# A minibinder against an Aciduliprofundum DUF3783 protein

A phenylalanine on the C-terminal helix of the target, a DUF3783 domain-containing protein from Aciduliprofundum, sat ringed by tyrosines from the starting 69-residue minibinder. All structures and binding effects here were computed, and none was measured in a laboratory.

Target sequence: MLLLIGFPEDEVERVREMYADTIPVSAEMEDKVLENIIRERKHPENYQVLGSQRIVIMHDIPKEELSKIINNIRKKINAHIIFATSTPTSLKWKIGNLMEELLEEDRYFREKRAK

Starting binder: QKLKIAIRDYAEYLIKRRKAGKKKVASYLYGDDDDDDDEYYYANLAEAQEKLQKMSLSELERAYAILSQ

Co-folded model of the target and the binder:
């Protein structure tokens, strides 16, 4: 299953064409816990993009499949994308808190690479 | 090798987080834009990150030292 954060609606649809089990996170879902969004699997009725950074959460994906998914999405979306897997810890987080952590991690490793 | 460097850098990040009193991290999969060797890269990175996240601070520092050799 894929969870999309920060994608414009047209890009959400492009990803869903490749991976039907994909749920976009709408702005009103910011306070929801990740595992509850996954369990409900409801497509938001009035989609509003949450934030400005594209994030893909890969849940319950075999590790050997990660490269294919990452590469396929990168081919369709011409923008910087943060990819992460779900963990027992992150499943318990509110979406907003998870986003903040991923943005910090991304900034750290991108800055480290630039040096 | 890119994979070893990525694992080392993640261990270092976890050490810095623990010393700053921040215990939780997301499982961010840092990687280059492209890649001829990607088939196993992200699988091995994800596995290594899972192992590192379960380590104590002393275990992380030991792993970082080994990865830096």
């Amino acid at each position: 299953m894929l969870l999309l954060i920060g994608f414009p609606e047209d890009e959400v649809e492009r990803v869903r064409e490749m991976y039907a089990d994909t749920i976009p996170v709408s702005a009103e879902m910011e306070d929801k816990v990740l595992e509850n969004i996954i369990r409900e699997r409801k497509h938001p009725e009035n989609y509003q993009v949450l934030g400005s950074q594209r994030i893909v959460i890969m849940h319950d994906i075999p590790k050997e499949e990660l490269s294919k998914i990452i590469n396929n999405i990168r081919k369709k979306i011409n923008a910087h994308i943060i990819f992460a897997t779900s963990t027992p810890t992150s499943l318990k987080w509110k979406i907003g808190n998870l986003m903040e952590e991923l943005l910090e991690e991304d900034r750290y490793f991108r800055e480290k690479r630039a040096k | 090798q890119k994979l070893k460097i990525a694992i080392r850098d993640y261990a270092e990040y976890l050490i810095k987080r623990r010393k700053a009193g921040k215990k939780k991290v997301a499982s961010y999969l840092y990687g280059d834009d492209d890649d001829d060797d990607d088939e196993y890269y992200y699988a091995n990175l994800a596995e290594a990150q899972e192992k590192l996240q379960k380590m104590s601070l002393s275990e992380l520092e030991r792993a970082y030292a080994i990865l830096s050799q």

The binder's first helix lay against that phenylalanine, F109, and the charged residues around it. A long binder loop paired its backbone with target strand residues F83 and T85, and the second helix covered the target's K63 to R74. Each mutant was built on the best design so far, called the working design.

## The first helix and the acidic loop

R17M replaced a binder arginine that formed salt bridges with target E101 and E104. The prediction was that, should it be adopted, the target would be held equally tightly. Methionine only grazed E104, but binder K22 picked up a salt bridge with E101, which may have compensated.

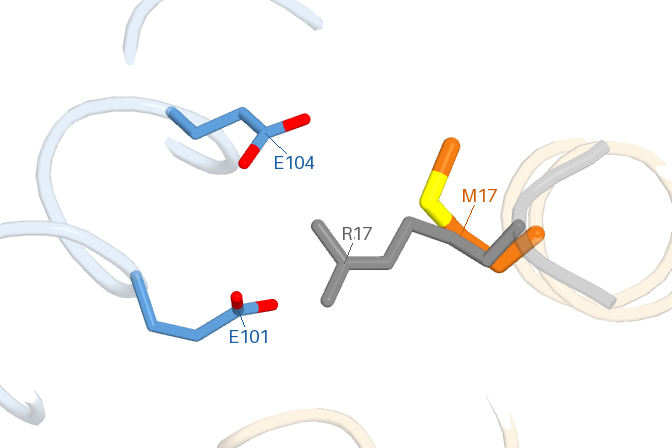
R17M beside target E101 and E104, with the old side chain gray, the new one orange and target residues blue. Here and below, any dashes link polar atoms that lie close in one sampled model; the text follows the consensus of the predictions, so the two can differ.

D35E lengthened a loop residue that had no steady contact with the target. With it, the binder was predicted to grip about the same. The glutamate just brushed target N71, probably too little to matter.

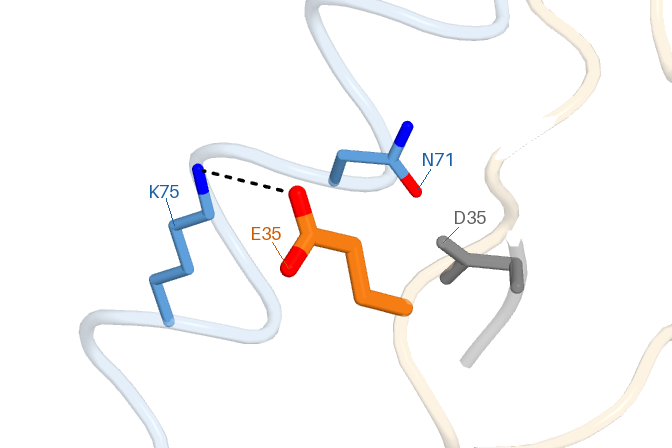
D35E near target N71 and K75, with the old binder laid onto the new pose.

Y13I replaced a tyrosine that hydrogen-bonded to target E101 and rested against E105, Y108 and F109. The modelled interaction lost a great deal of strength against the working design. No reliable bound arrangement emerged, so the cause is uncertain. Isoleucine branches at its beta carbon, which may suit this helical position poorly.

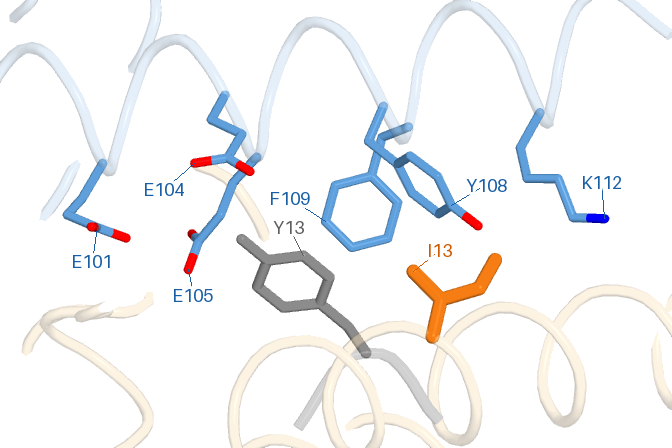
Y13I with target E101, E104, E105, Y108, F109 and K112.

## The strand-pairing loop and its neighbours

V25I/S27P/Y30M altered a valine that skimmed target W93, E101 and E105, a serine paired by its backbone with T85, and a tyrosine against F109 and R113. In the model, this mutant engaged the target about as strongly as the working design did. I25 remained peripheral, P27 kept the pairing and added contact with target T87, and M30 retained only F109. Gains and losses may have cancelled.

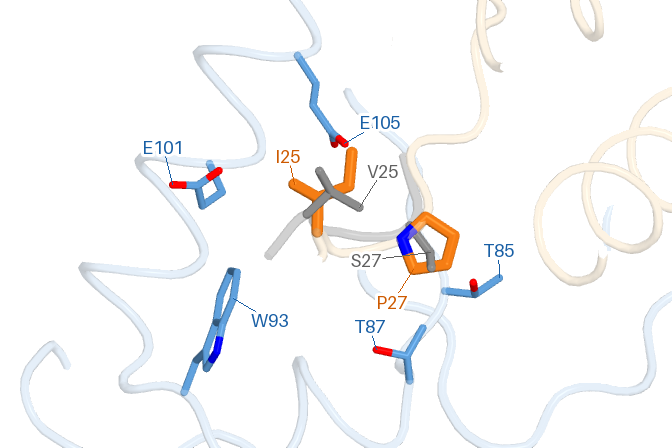
S27P and V25I with target T85, T87, W93, E101 and E105.

A26F enlarged an alanine that touched target L102 and made a backbone hydrogen bond to E105. The target was expected to be held just as tightly. The ring nestled among target A84, S90, L98 and L102, but the backbone bond disappeared and binder K24 left target T89 and W93. Rearranging the loop may have offset the extra packing.

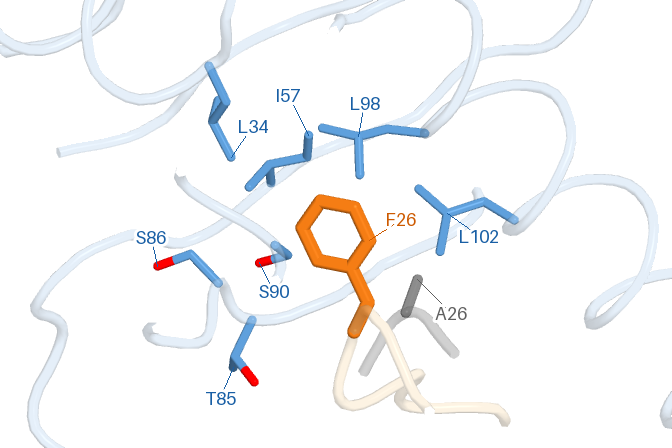
A26F with target L34, I57, T85, S86, S90, L98 and L102.

Y42W, in the second helix, replaced a tyrosine that lay on target L66, S67 and I70 and hydrogen-bonded to R74. The predicted grip was about the same. Tryptophan kept only S67 and I70, suggesting that aromatic cover there mattered more than the hydroxyl.

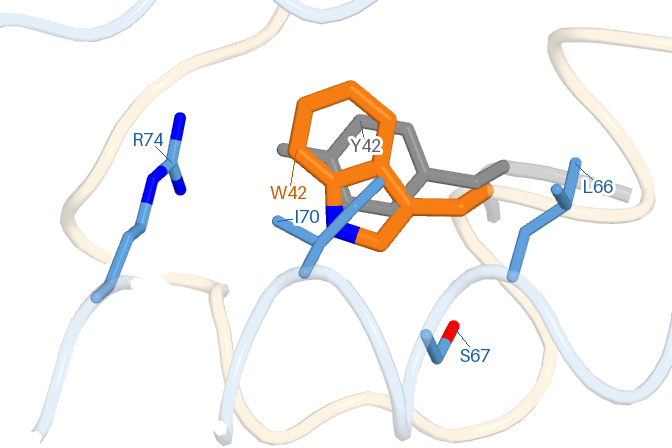
Y42W with target L66, S67, I70 and R74.

Y30L removed the loop's aromatic ring from target F109 and R113. The computed interaction kept the strength of the working design. Leucine, like methionine earlier, still reached F109, so a hydrophobic side chain seemed sufficient.

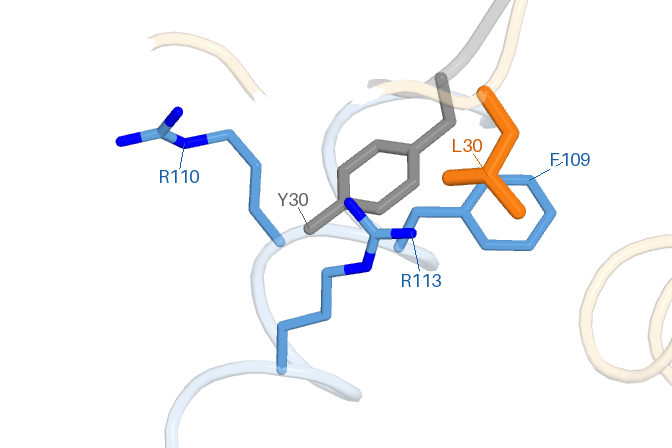
Y30L with target F109, R110 and R113.

## The two helices and the loop between them

E12W/E39L/A46G replaced a glutamate bridged to target K112, another that grazed E64 and S67, and an alanine against K63. This mutant was predicted to engage the target less strongly than the working design. W12 scarcely reached target Y108, L39 settled on E64, and G46 made no steady contact. The lost salt bridge or a helix loosened by glycine could be responsible, but neither was tested alone.

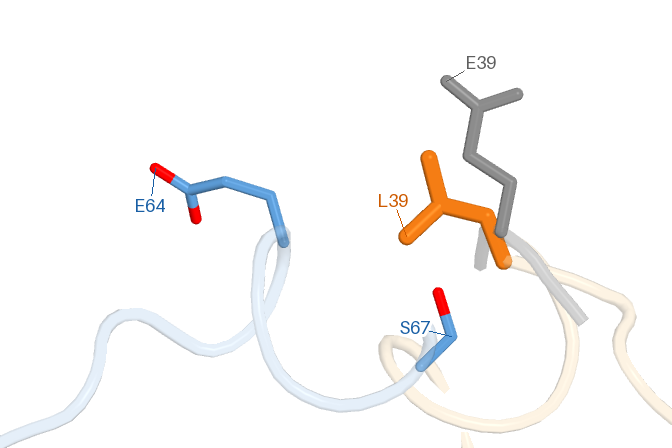
E39L with target E64 and S67.

Y13F removed only the hydroxyl that bonded to target E101. Were it adopted, the model suggested, the target would be held equally tightly. Phenylalanine preserved the packing on E105, Y108 and F109, so the hydrogen bond appeared dispensable.

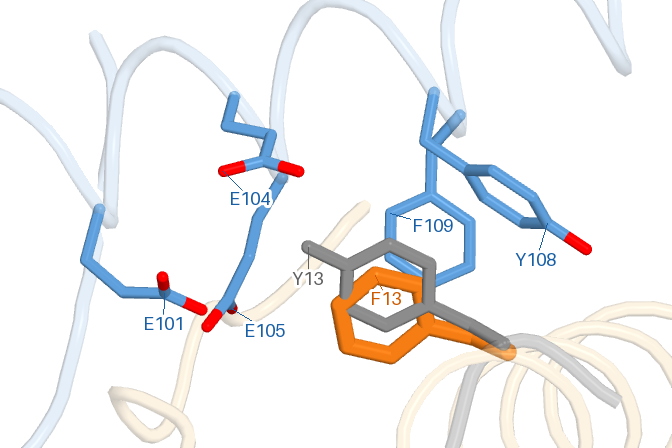
Y13F with target E101, E104, E105, Y108 and F109.

Y10L/L29I/E47P changed a tyrosine on target F109, a leucine paired by its backbone with F83, and a glutamate against K63. With these substitutions, the binder's predicted grip was worse. All kept those contacts, and I29 added packing on target F83, A84 and T85, yet binder Y13 lost F109 and binder D38 lost its backbone bond to S67. Proline may have distorted the second helix, though the effects cannot be separated.

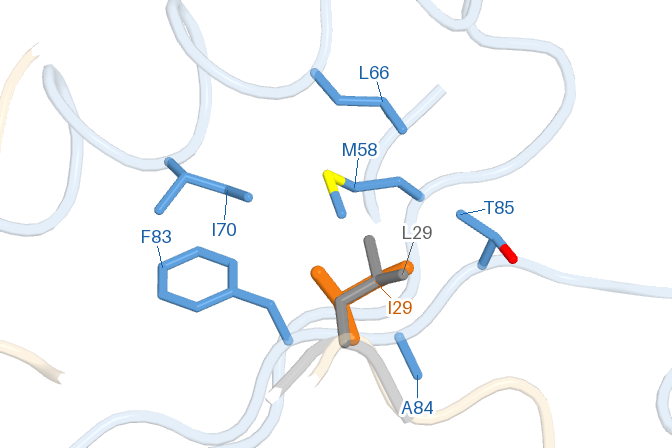
L29I with target M58, L66, I70, F83, A84 and T85.

S27G removed the side chain from the serine whose backbone paired with target T85. The modelled interaction gained strength, and this mutant became the working design. The pairing persisted, and neighbouring binder A26 now reached target W93. Glycine's flexibility may have let the loop settle more comfortably.

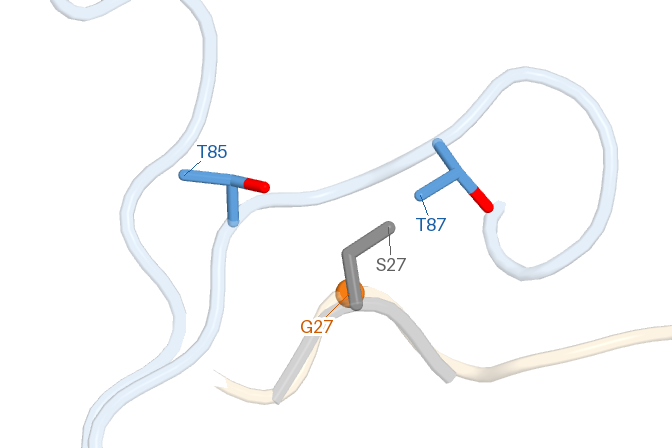
S27G with target T85 and T87.

## The charged rim of the C-terminal helix

K16E/K22E/K24E reversed the charges of lysines that, respectively, leaned on target Y108, bridged to E104, and lay on T89 and W93. The mutant was predicted to engage the target more strongly, and all three substitutions were carried forward. E16 added a hydrogen bond to Y108, E22 lost steady contact, and E24 kept its packing. Elsewhere, binder D33 gained a salt bridge with target R110. A more negative binder may suit the site's lysines and arginines, but no single substitution could be credited.

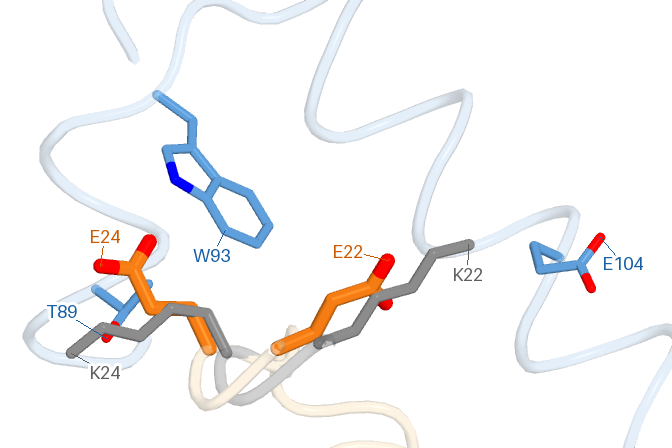
K24E and K22E with target T89, W93 and E104.

D9K replaced an aspartate that touched target F109 and K112 and, in this working design, bridged to R113. The expectation was that the target would be held more weakly. Lysine kept only F109, and the bridge from binder D33 to R110 vanished, although binder E16 gained one with K112. A positive charge was probably unwelcome beside K112 and R113.

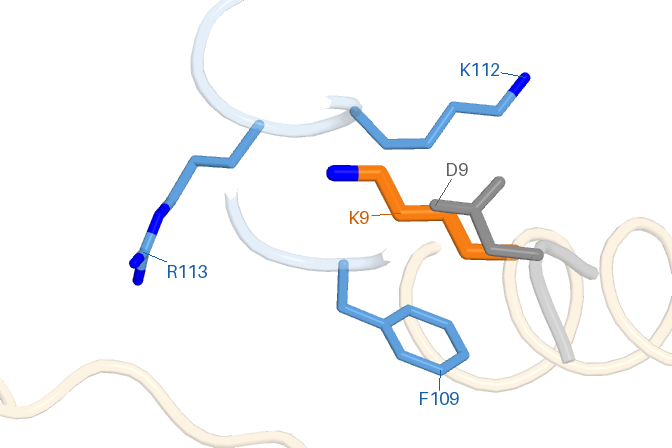
D9K with target F109, K112 and R113.

Y13L put an aliphatic side chain in place of the tyrosine on target E101, E105, Y108 and F109. The binder was computed to grip about the same. Leucine lost the E101 bond but kept the packing and added a backbone hydrogen bond to Y108. A ring therefore seemed unnecessary, and isoleucine's earlier loss more likely reflected its shape.

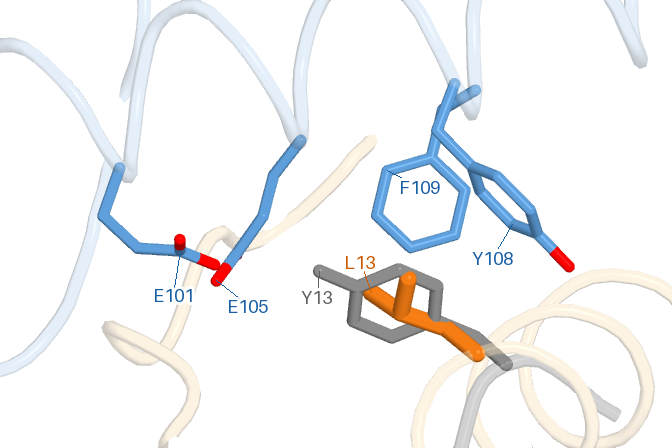
Y13L with target E101, E105, Y108 and F109.

## The face around K63 and S67

E39Q neutralised a loop glutamate that now made a backbone hydrogen bond to target S67. The predicted interaction kept its strength. Glutamine retained that bond, which presumably did not depend on side-chain charge.

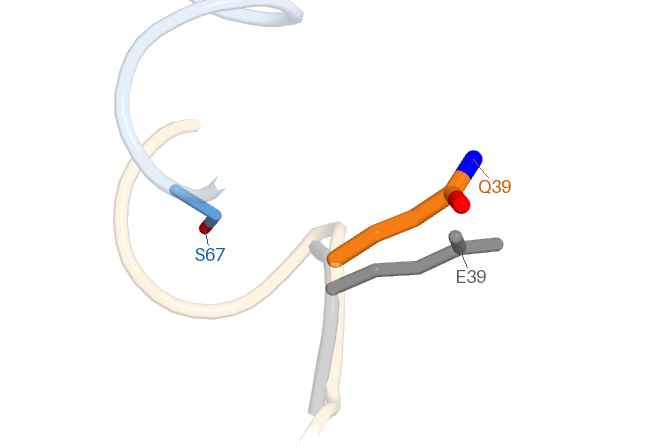
E39Q with target S67.

A46D placed a carboxylate where alanine had rested against target K63. In the model, this mutant engaged the target more strongly than the working design, and it was kept. Aspartate formed a salt bridge with K63, hydrogen-bonded to T85, and packed against L66 and T85. The short acid probably fitted because both polar partners were within reach.

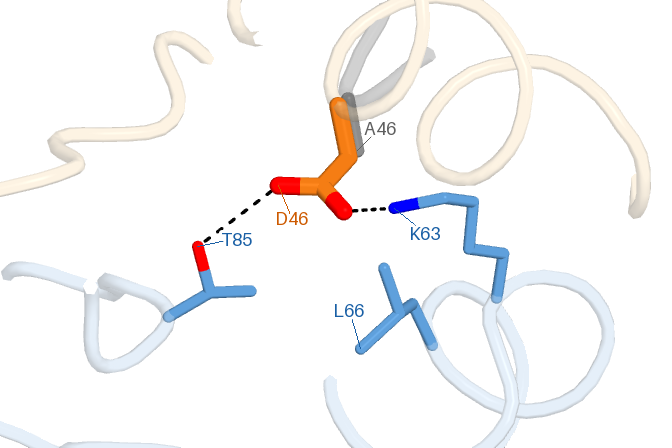
A46D with target K63, L66 and T85.

## The whole interface

The best design carried K16E/K22E/K24E/S27G/A46D. It was predicted to bind far better than the starting binder, and its interface was modelled with confidence.

Final binder: QKLKIAIRDYAEYLIERRKAGEKEVAGYLYGDDDDDDDEYYYANLDEAQEKLQKMSLSELERAYAILSQ

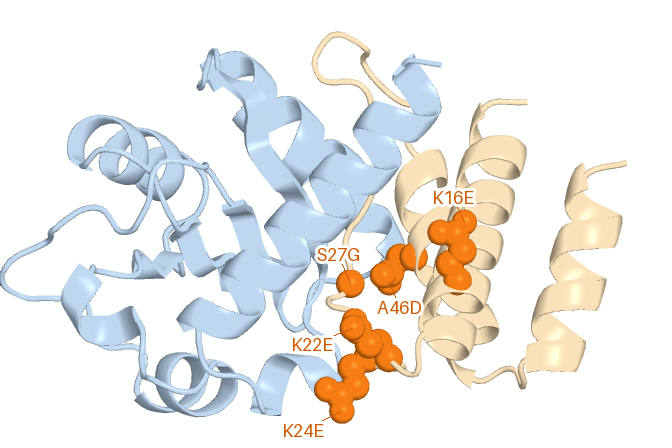
The final complex, with the target pale blue, the binder pale orange and side chains that differ from the start as orange spheres.

The predictions favored hydrophobic cover for target F109, supplied by binder positions 10, 13, 28 and 30. Position 13 accepted tyrosine, phenylalanine or leucine, and position 30 accepted leucine. Y28, which also hydrogen-bonded to target D106, was never varied. Binder positions 27 and 29 paired with the target strand, with glycine preferred over serine at 27. Either tyrosine or tryptophan served at 42, against target S67 and I70.

Around this core, the predictions favored acids facing the target's basic residues, most clearly D9 by K112 and R113, and D46 by K63. Glutamates at 16, 22 and 24 helped as a group, while extra bulk at 26 brought no net gain. The substitutions to avoid were isoleucine at 13 and lysine at 9. Glycine at 46 and proline at 47 were also suspect, though each was tried only in combination.